The starting design was a nanobody directed against the regulatory protein RecX from Erysipelotrichaceae. It had no well-defined seat on the target, as the prediction could not place it with confidence. All structures and changes in binding described here are computational predictions rather than experimental observations.

The target sequence, possibly a single domain of the protein, was: MDQRSRNRAACRKKLIVALVKRGFPAEFGQVIADQLGTEMTMKRMISYLHHDGVYSAEEIVDEMLAILAERDSWQRKHIAEYNNRKYNDLLNFGLGSEDEDEQ

The starting nanobody sequence was: QVKLQESGGGLVQPGESLTLSCAVSVRIDYIHRAGWYRQAPGKQREMVASIRDTGRTRYLDSVKGRFTVSRDNTKNTVKLQMNSLKPEDTAIYYCNAIELRGFYLRDYWGQGTQVTVSS

Structure prediction before any mutation:
């Protein structure tokens, strides 16, 4: 088991414990953690749970979904930045456009 | 055992339309959120569209205005209308649903249906 997997497993346990401390069943916390899936997304949920207040199961699920949506949006932005860099490299080397049927 | 079954995928030309359907075996009023994800070879799975039990929808920016997610409570189905299809929409499309009743939380995934838009 590599270090990334150990860190993820520790973070998963910490998140489940945090949810149990707020009165949610461990099984609920297990699904939340597995859906988040990564150390980064689980840490964001743990941080959310440090805020004062009482959270319903619906609010926890909605925050999980918001965290996942933000991750997906961030990944999209990085893919676009990579594609722009690749396009700029093509222009800098003087490659022209060619009309071809493309599969 | 699969509790979600997708249908409606296929091979189409750019600019054409497809309707994906997802039969949900649990009662749809137990479903907090349902939606569609897609995964192209070598890429991460991405959320395409979702619909809440309230009816609120969300879309991936690149499909907004072209795709429409809906749910039919009488037929226990979730649909994705895909218009103006582009080659970059080529992927396996998965139905996903999150059931939430009190603290009972389950995540369901379909087996996937291939959508191929010729280039």
């Amino acid at each position: 088991m590599d270090q990334r997997s150990r860190n993820r497993a520790a973070c998963r346990k910490k998140l489940i414990v945090a949810l149990v401390k707020r009165g949610f069943p461990a099984e609920f916390g297990q699904v939340i953690a597995d859906q988040l899936g990564t150390e980064m997304t689980m840490k964001r949920m743990i941080s959310y749970l440090h805020h004062d207040g009482v959270y319903s199961a619906e609010e926890i699920v909605d925050e999980m979904l918001a965290i996942l949506a933000e991750r997906d949006s961030w990944q999209r932005k990085h893919i676009a930045e990579y594609n722009n860099r690749k396009y700029n490299d093509l222009l800098n080397f003087g490659l022209g456009s060619e009309d071809e049927d493309e599969q | 055992q699969v509790k979600l079954q997708e249908s409606g995928g296929g091979l189409v030309q750019p600019g054409e339309s497809l309707t994906l359907s997802c039969a949900v075996s649990v009662r749809i009023d137990y479903i907090h959120r349902a939606g569609w994800y897609r995964q192209a070879p070598g890429k991460q799975r991405e959320m395409v569209a979702s619909i809440r039990d309230t009816g609120r929808t969300r879309y991936l920016d690149s499909v907004k205005g072209r795709f429409t997610v809906s749910r039919d409570n009488t037929k226990n189905t979730v649909k994705l209308q895909m218009n103006s299809l582009k080659p970059e929409d080529t992927a396996i499309y998965y139905c996903n649903a999150i059931e939430l009743r009190g603290f009972y939380l389950r995540d369901y995934w379909g087996q996937g249906t291939q959508v191929t838009v010729s280039s």

Residues are numbered sequentially along each chain, not by an antibody scheme. Each mutant was made from, and compared with, the best design up to that point, called the template.

The edit F103W, in the nanobody's CDR3, was expected to hurt binding. It exchanged a phenyl ring for a bulkier indole, but neither version of the binder had a dependable pose, so no contact could account for the difference. The starting design remained the template.

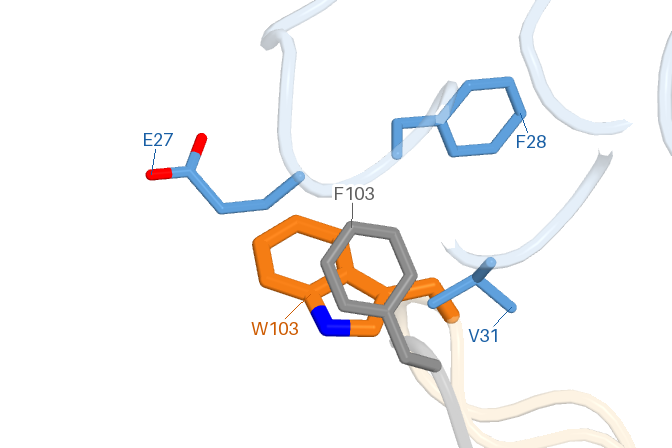
F103W near target E27, F28 and V31, with the old binder laid onto the new pose, the old side chain in gray, the new one in orange and target residues in blue. These views use one predicted model apiece and draw its polar contacts as dashes; the description keeps to bonds found in a majority of the models.

With R58E, in CDR2, the modelled interface improved greatly, and this mutant became the template. The nanobody now had a defined pose, yet its new glutamate made no consistent contact with the target, so direct contacts did not explain the gain. Reversing the charge may have acted indirectly, perhaps by disfavoring competing orientations.

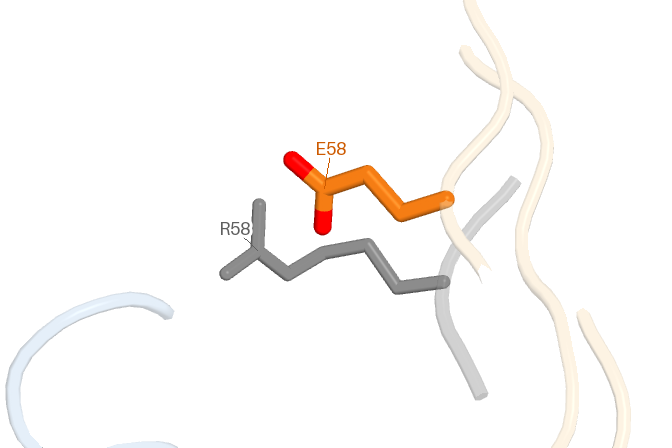
R58E in the binder, with no target residue close enough to be drawn.

F103Y left the modelled interface essentially unchanged and was not kept. In the template, the CDR3 phenylalanine rested against F24 and P25 in a target loop and A57 in a helix. Tyrosine met the same residues, suggesting that the ring did the work and the added hydroxyl was merely tolerated.

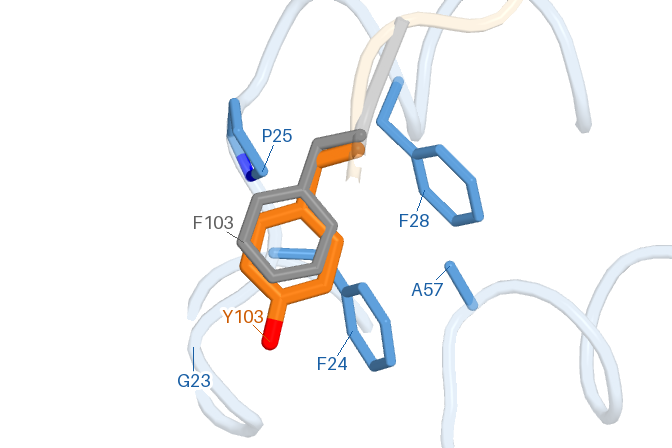
F103Y with target G23, F24, P25, F28 and A57.

When L105Y was introduced into CDR3, the modelled interface deteriorated sharply. The leucine had nestled among target F28, V31, I32 and V61, a hydrophobic patch on the helices, whereas the mutant could not be placed reliably. A long, rigid ring with a polar tip was probably a poor fit for this site. The template kept its leucine.

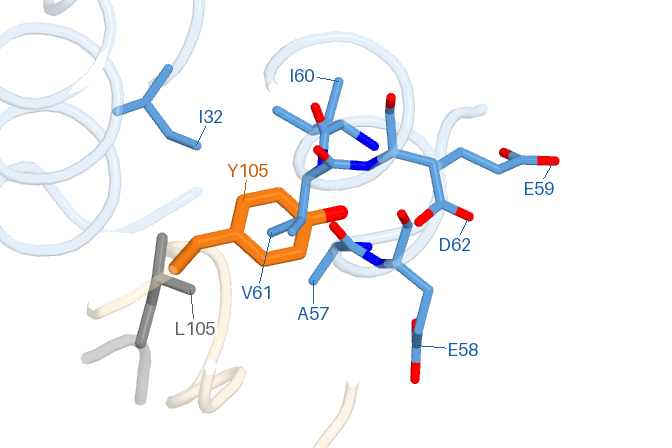
L105Y, laid onto the template's pose, with target I32 and the stretch from A57 to D62.

L105I, at the same position, was expected to hurt, and it too was set aside. Isoleucine still touched target F28 and V31 but no longer reached I32 or V61. The two side chains are equal in size and similarly hydrophobic, so the loss pointed to shape: isoleucine branches closer to the backbone and fills space differently.

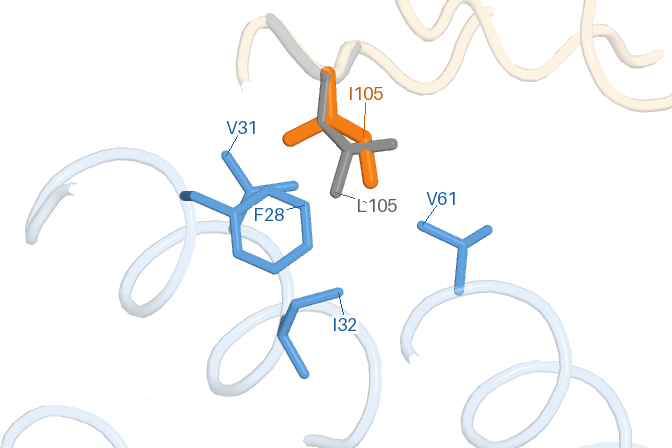
L105I with target F28, V31, I32 and V61.

The CDR3 edit L100R was expected to hurt severely. Leucine had lain against target A57, E58 and V61, and with arginine the pose became uncertain. Although the target's E58 might seem a natural partner for a positive charge, the result suggested that this position depended on close nonpolar packing. The edit was discarded.

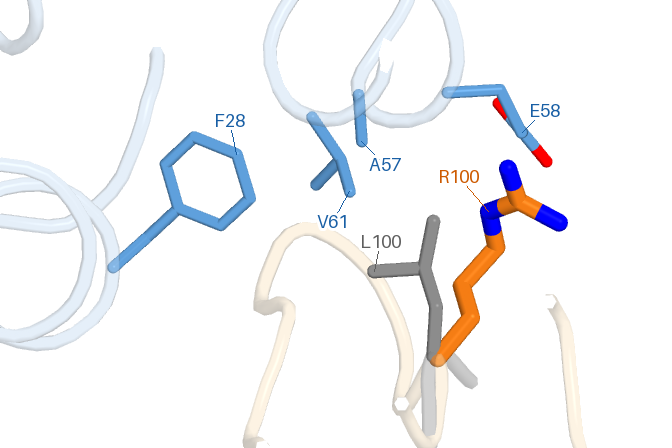
L100R, laid onto the template's pose, with target F28, A57, E58 and V61.

In CDR1, H32N made the modelled interface deteriorate markedly and was not retained. The histidine had leaned on target E58 and formed a hydrogen bond with D62, while the asparagine mutant had no dependable placement. Asparagine can also donate hydrogen bonds, but it is shorter and cannot become positively charged, which may have made it a poorer partner for these acidic residues.

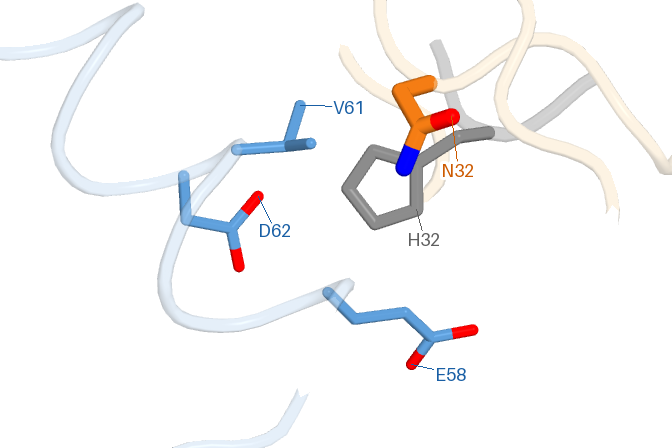
H32N with target E58, V61 and D62.

R33Q, at the next CDR1 position, was expected to hurt considerably. The arginine had rested on target L65, a reminder that this charged residue also offers a long stem for packing. Glutamine shortened the side chain and removed the charge, and the defined pose was lost, although it was unclear which change mattered more. The template was unchanged.

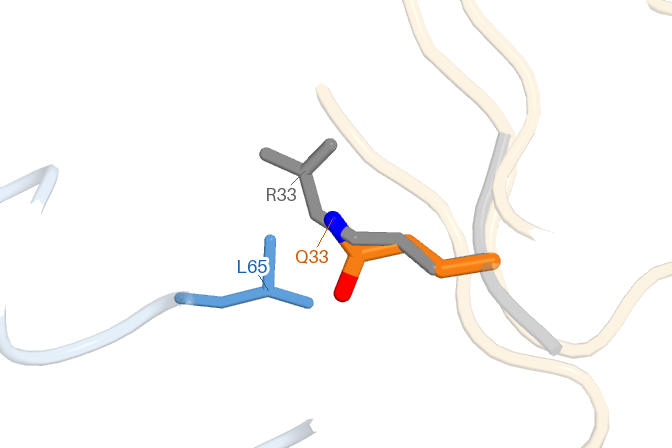
R33Q, laid onto the template's pose, with target L65.

Under R33P, the modelled interface likewise deteriorated heavily, and arginine stayed. The contact with target L65 again gave way to an uncertain pose. Proline restricts the backbone, but since glutamine had fared badly too, the simplest inference was that both lacked the reach or charge of arginine.

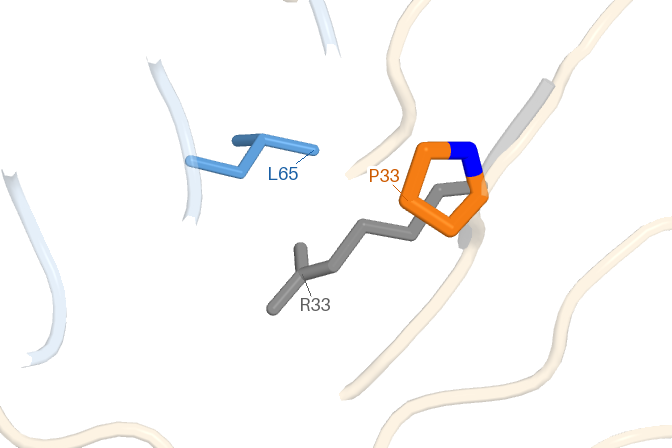
R33P, laid onto the template's pose, with target L65.

The mutant carrying L105F in CDR3 was one whose modelled interface deteriorated, so it was dropped. The pose shifted: phenylalanine kept target V31 and V61 but exchanged F28 and I32 for Q35 and M64. Taken with the tyrosine and isoleucine mutants, this suggested that the patch suited the particular shape of leucine, and that extra hydrophobic bulk was no substitute.

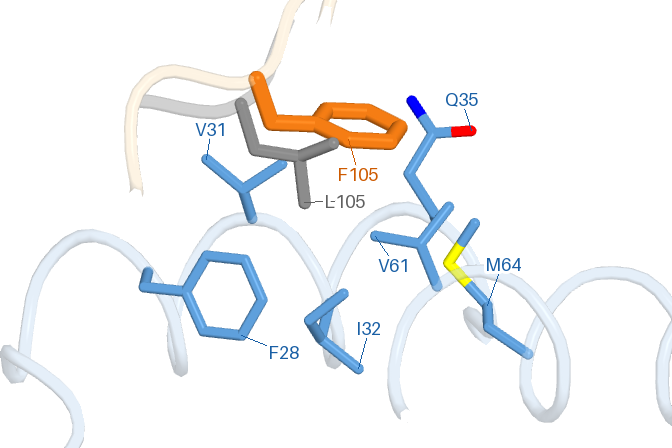
L105F with target F28, V31, I32, Q35, V61 and M64.

H32R, in CDR1, was expected to help, and it joined R58E in the template. Where histidine had touched target E58 and hydrogen-bonded to D62, arginine lay against V61 and formed a salt bridge with D62. Elsewhere, binder R52 gained a contact with target L65, and the binder's framework residue D61 paired with target R76. A long cationic side chain plausibly suited this acidic spot, consistent with the result for short, neutral asparagine, though the more distant contacts may have contributed.

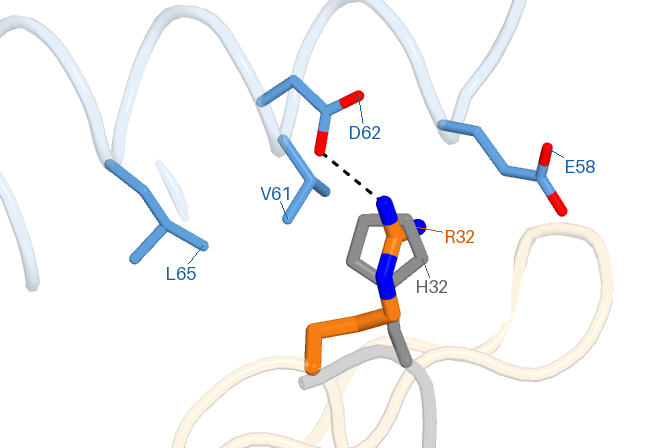
H32R with target E58, V61, D62 and L65.

G102P, in CDR3, was expected to hurt badly and was not adopted. The glycine had only grazed target A57, yet the mutant had no reliable pose. So slight a contact hardly explained the loss. More likely, the loop between binder L100 and F103 needed a backbone conformation open to glycine and closed to proline.

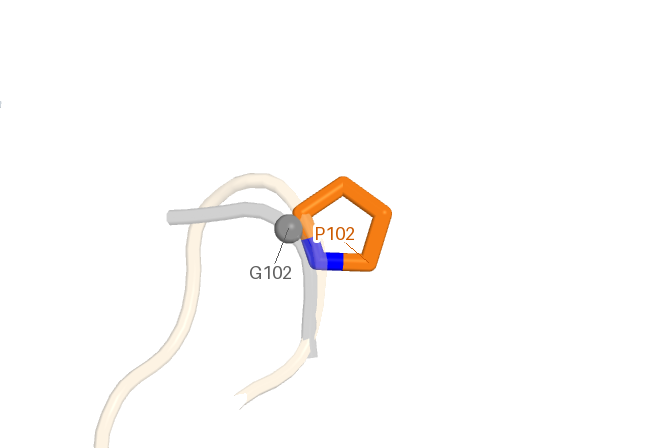
G102P in the binder, with no target residue near enough to be shown.

F103Y, now on the template containing H32R, was expected neither to help nor to hurt appreciably. Both rings lay against target F24, P25 and A57, with no new partner evident for the hydroxyl. Phenylalanine was retained.

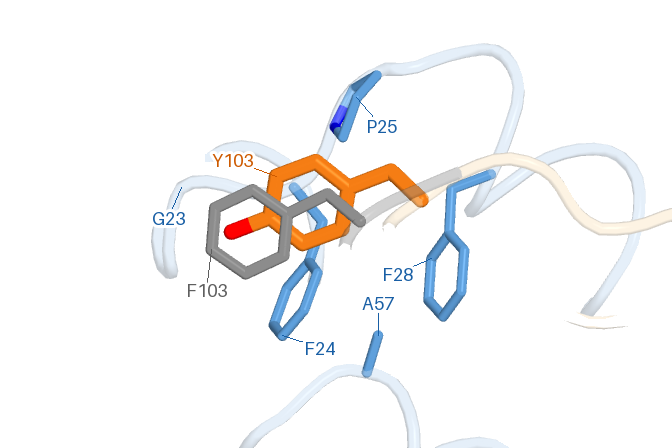
F103Y beside target G23, F24, P25, F28 and A57.

With L100I, the modelled interface deteriorated steeply. The CDR3 leucine had contacted target A57, E58 and V61, but its isomer left the nanobody without a settled position. Since both arginine and isoleucine had fared so poorly here, the site appeared to demand a close fit in shape, which hydrophobicity alone could not supply. Leucine remained in the template.

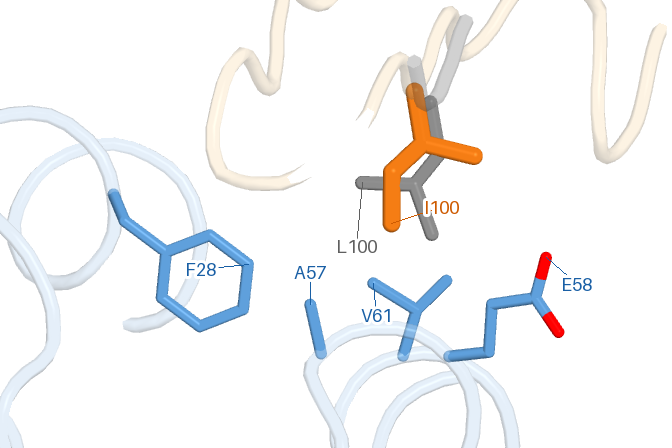
L100I with target F28, A57, E58 and V61.

The CDR2 edit R52S was expected to hurt substantially and was discarded. Arginine had formed a salt bridge with target D62 while lying against L65, and serine maintained neither interaction. The small, neutral side chain presumably lacked both the charge for the aspartate and the length to cover the leucine.

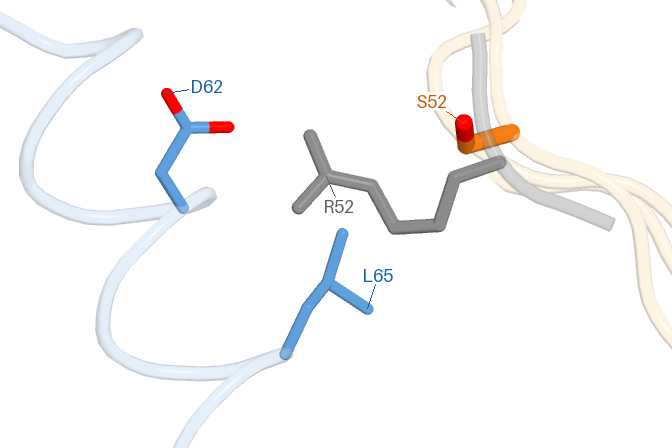
R52S with target D62 and L65.

R106Y, in CDR3, caused the modelled interface to deteriorate. The arginine had only brushed target E27, and tyrosine found no lasting partner. Target Q35 also lost its contact with binder D107 and gained one with I98. Either the loss of a weak attraction to E27 or this rearrangement could have been responsible, and the contacts did not settle the matter. The edit was not carried forward.

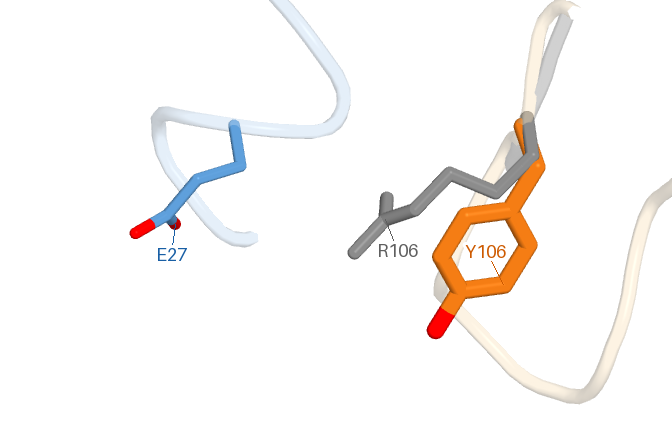
R106Y with target E27.

On introducing I98L in CDR3, the modelled interface improved, and the edit entered the template alongside R58E and H32R. Isoleucine had made glancing contacts with target Q35, M64 and L65. Leucine kept these and extended to V31 and V61, still only lightly. Meanwhile, binder R33 gained a hydrogen bond to target Q35, and binder D107 ceased to pack against that residue. Moving the branch point outward may have let the side chain follow the helical surface better, or helped R33 to settle.

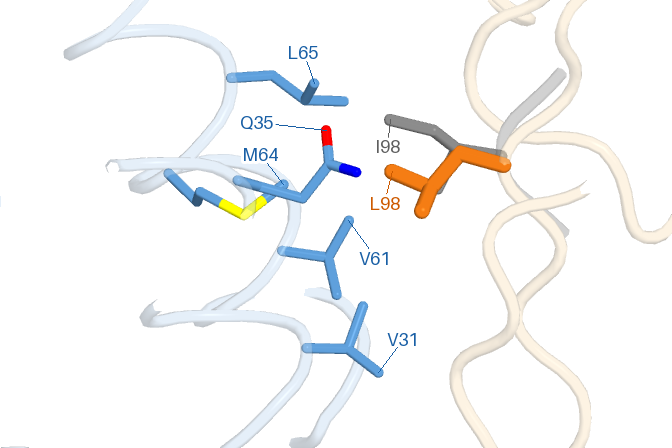
I98L with target V31, Q35, V61, M64 and L65.

F103Y, made on the template containing I98L, left the modelled interface about as it was. Tyrosine reproduced the contacts of phenylalanine with target F24, P25 and A57. Binder K64 came close to the like-charged target R76, with no clear net effect. The edit was not kept.

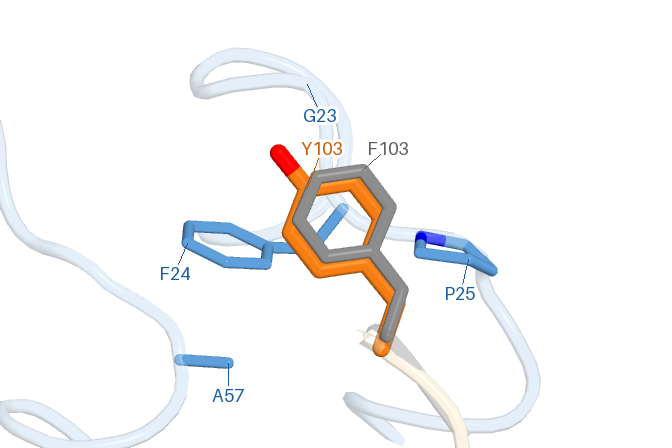
F103Y with target G23, F24, P25 and A57.

The best design overall carried H32R/R58E/I98L. It had a confidently modelled interface and was expected to bind far better than the starting nanobody.

Its sequence was: QVKLQESGGGLVQPGESLTLSCAVSVRIDYIRRAGWYRQAPGKQREMVASIRDTGRTEYLDSVKGRFTVSRDNTKNTVKLQMNSLKPEDTAIYYCNALELRGFYLRDYWGQGTQVTVSS

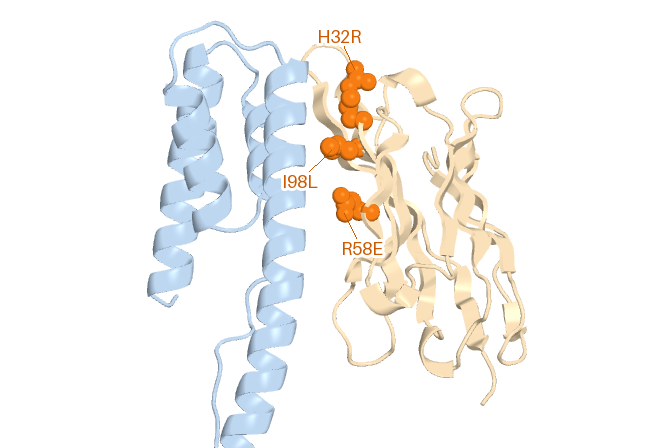
The whole final complex, with the target in pale blue, the binder in pale orange and the side chains that differ from the start as orange spheres.

The predictions favored a binder that covered the target's hydrophobic surface with precisely shaped CDR3 side chains. Leucine was preferred at binder position 105, against target F28, V31, I32 and V61, and at position 100, against F28, A57, E58 and V61. It also did better than isoleucine at the lightly touching position 98. At position 103, either phenylalanine or tyrosine served against target F24, P25 and A57.

Around this core, the predictions favored long, positively charged side chains. Binder R52 paired with target D62 and covered L65, while R33 rested on L65 and hydrogen-bonded to Q35. Binder R32 lay against target V61, although its salt bridge with D62 was not evident in the final model. That model also showed a hydrogen bond from binder D107 to target Q35 and a salt bridge from binder D61 to target R76, neither tested by an edit. Glutamate at binder position 58 was strongly favored over arginine despite having no steady target contact.

The changes to avoid, according to the predictions, were isoleucine or arginine at binder position 100, isoleucine or an aromatic ring at 105, proline at 102, tyrosine at 106, and shorter, neutral side chains at 32, 33 and 52. Tryptophan at 103 was also disfavored, though it was tried only before the nanobody had a defined pose.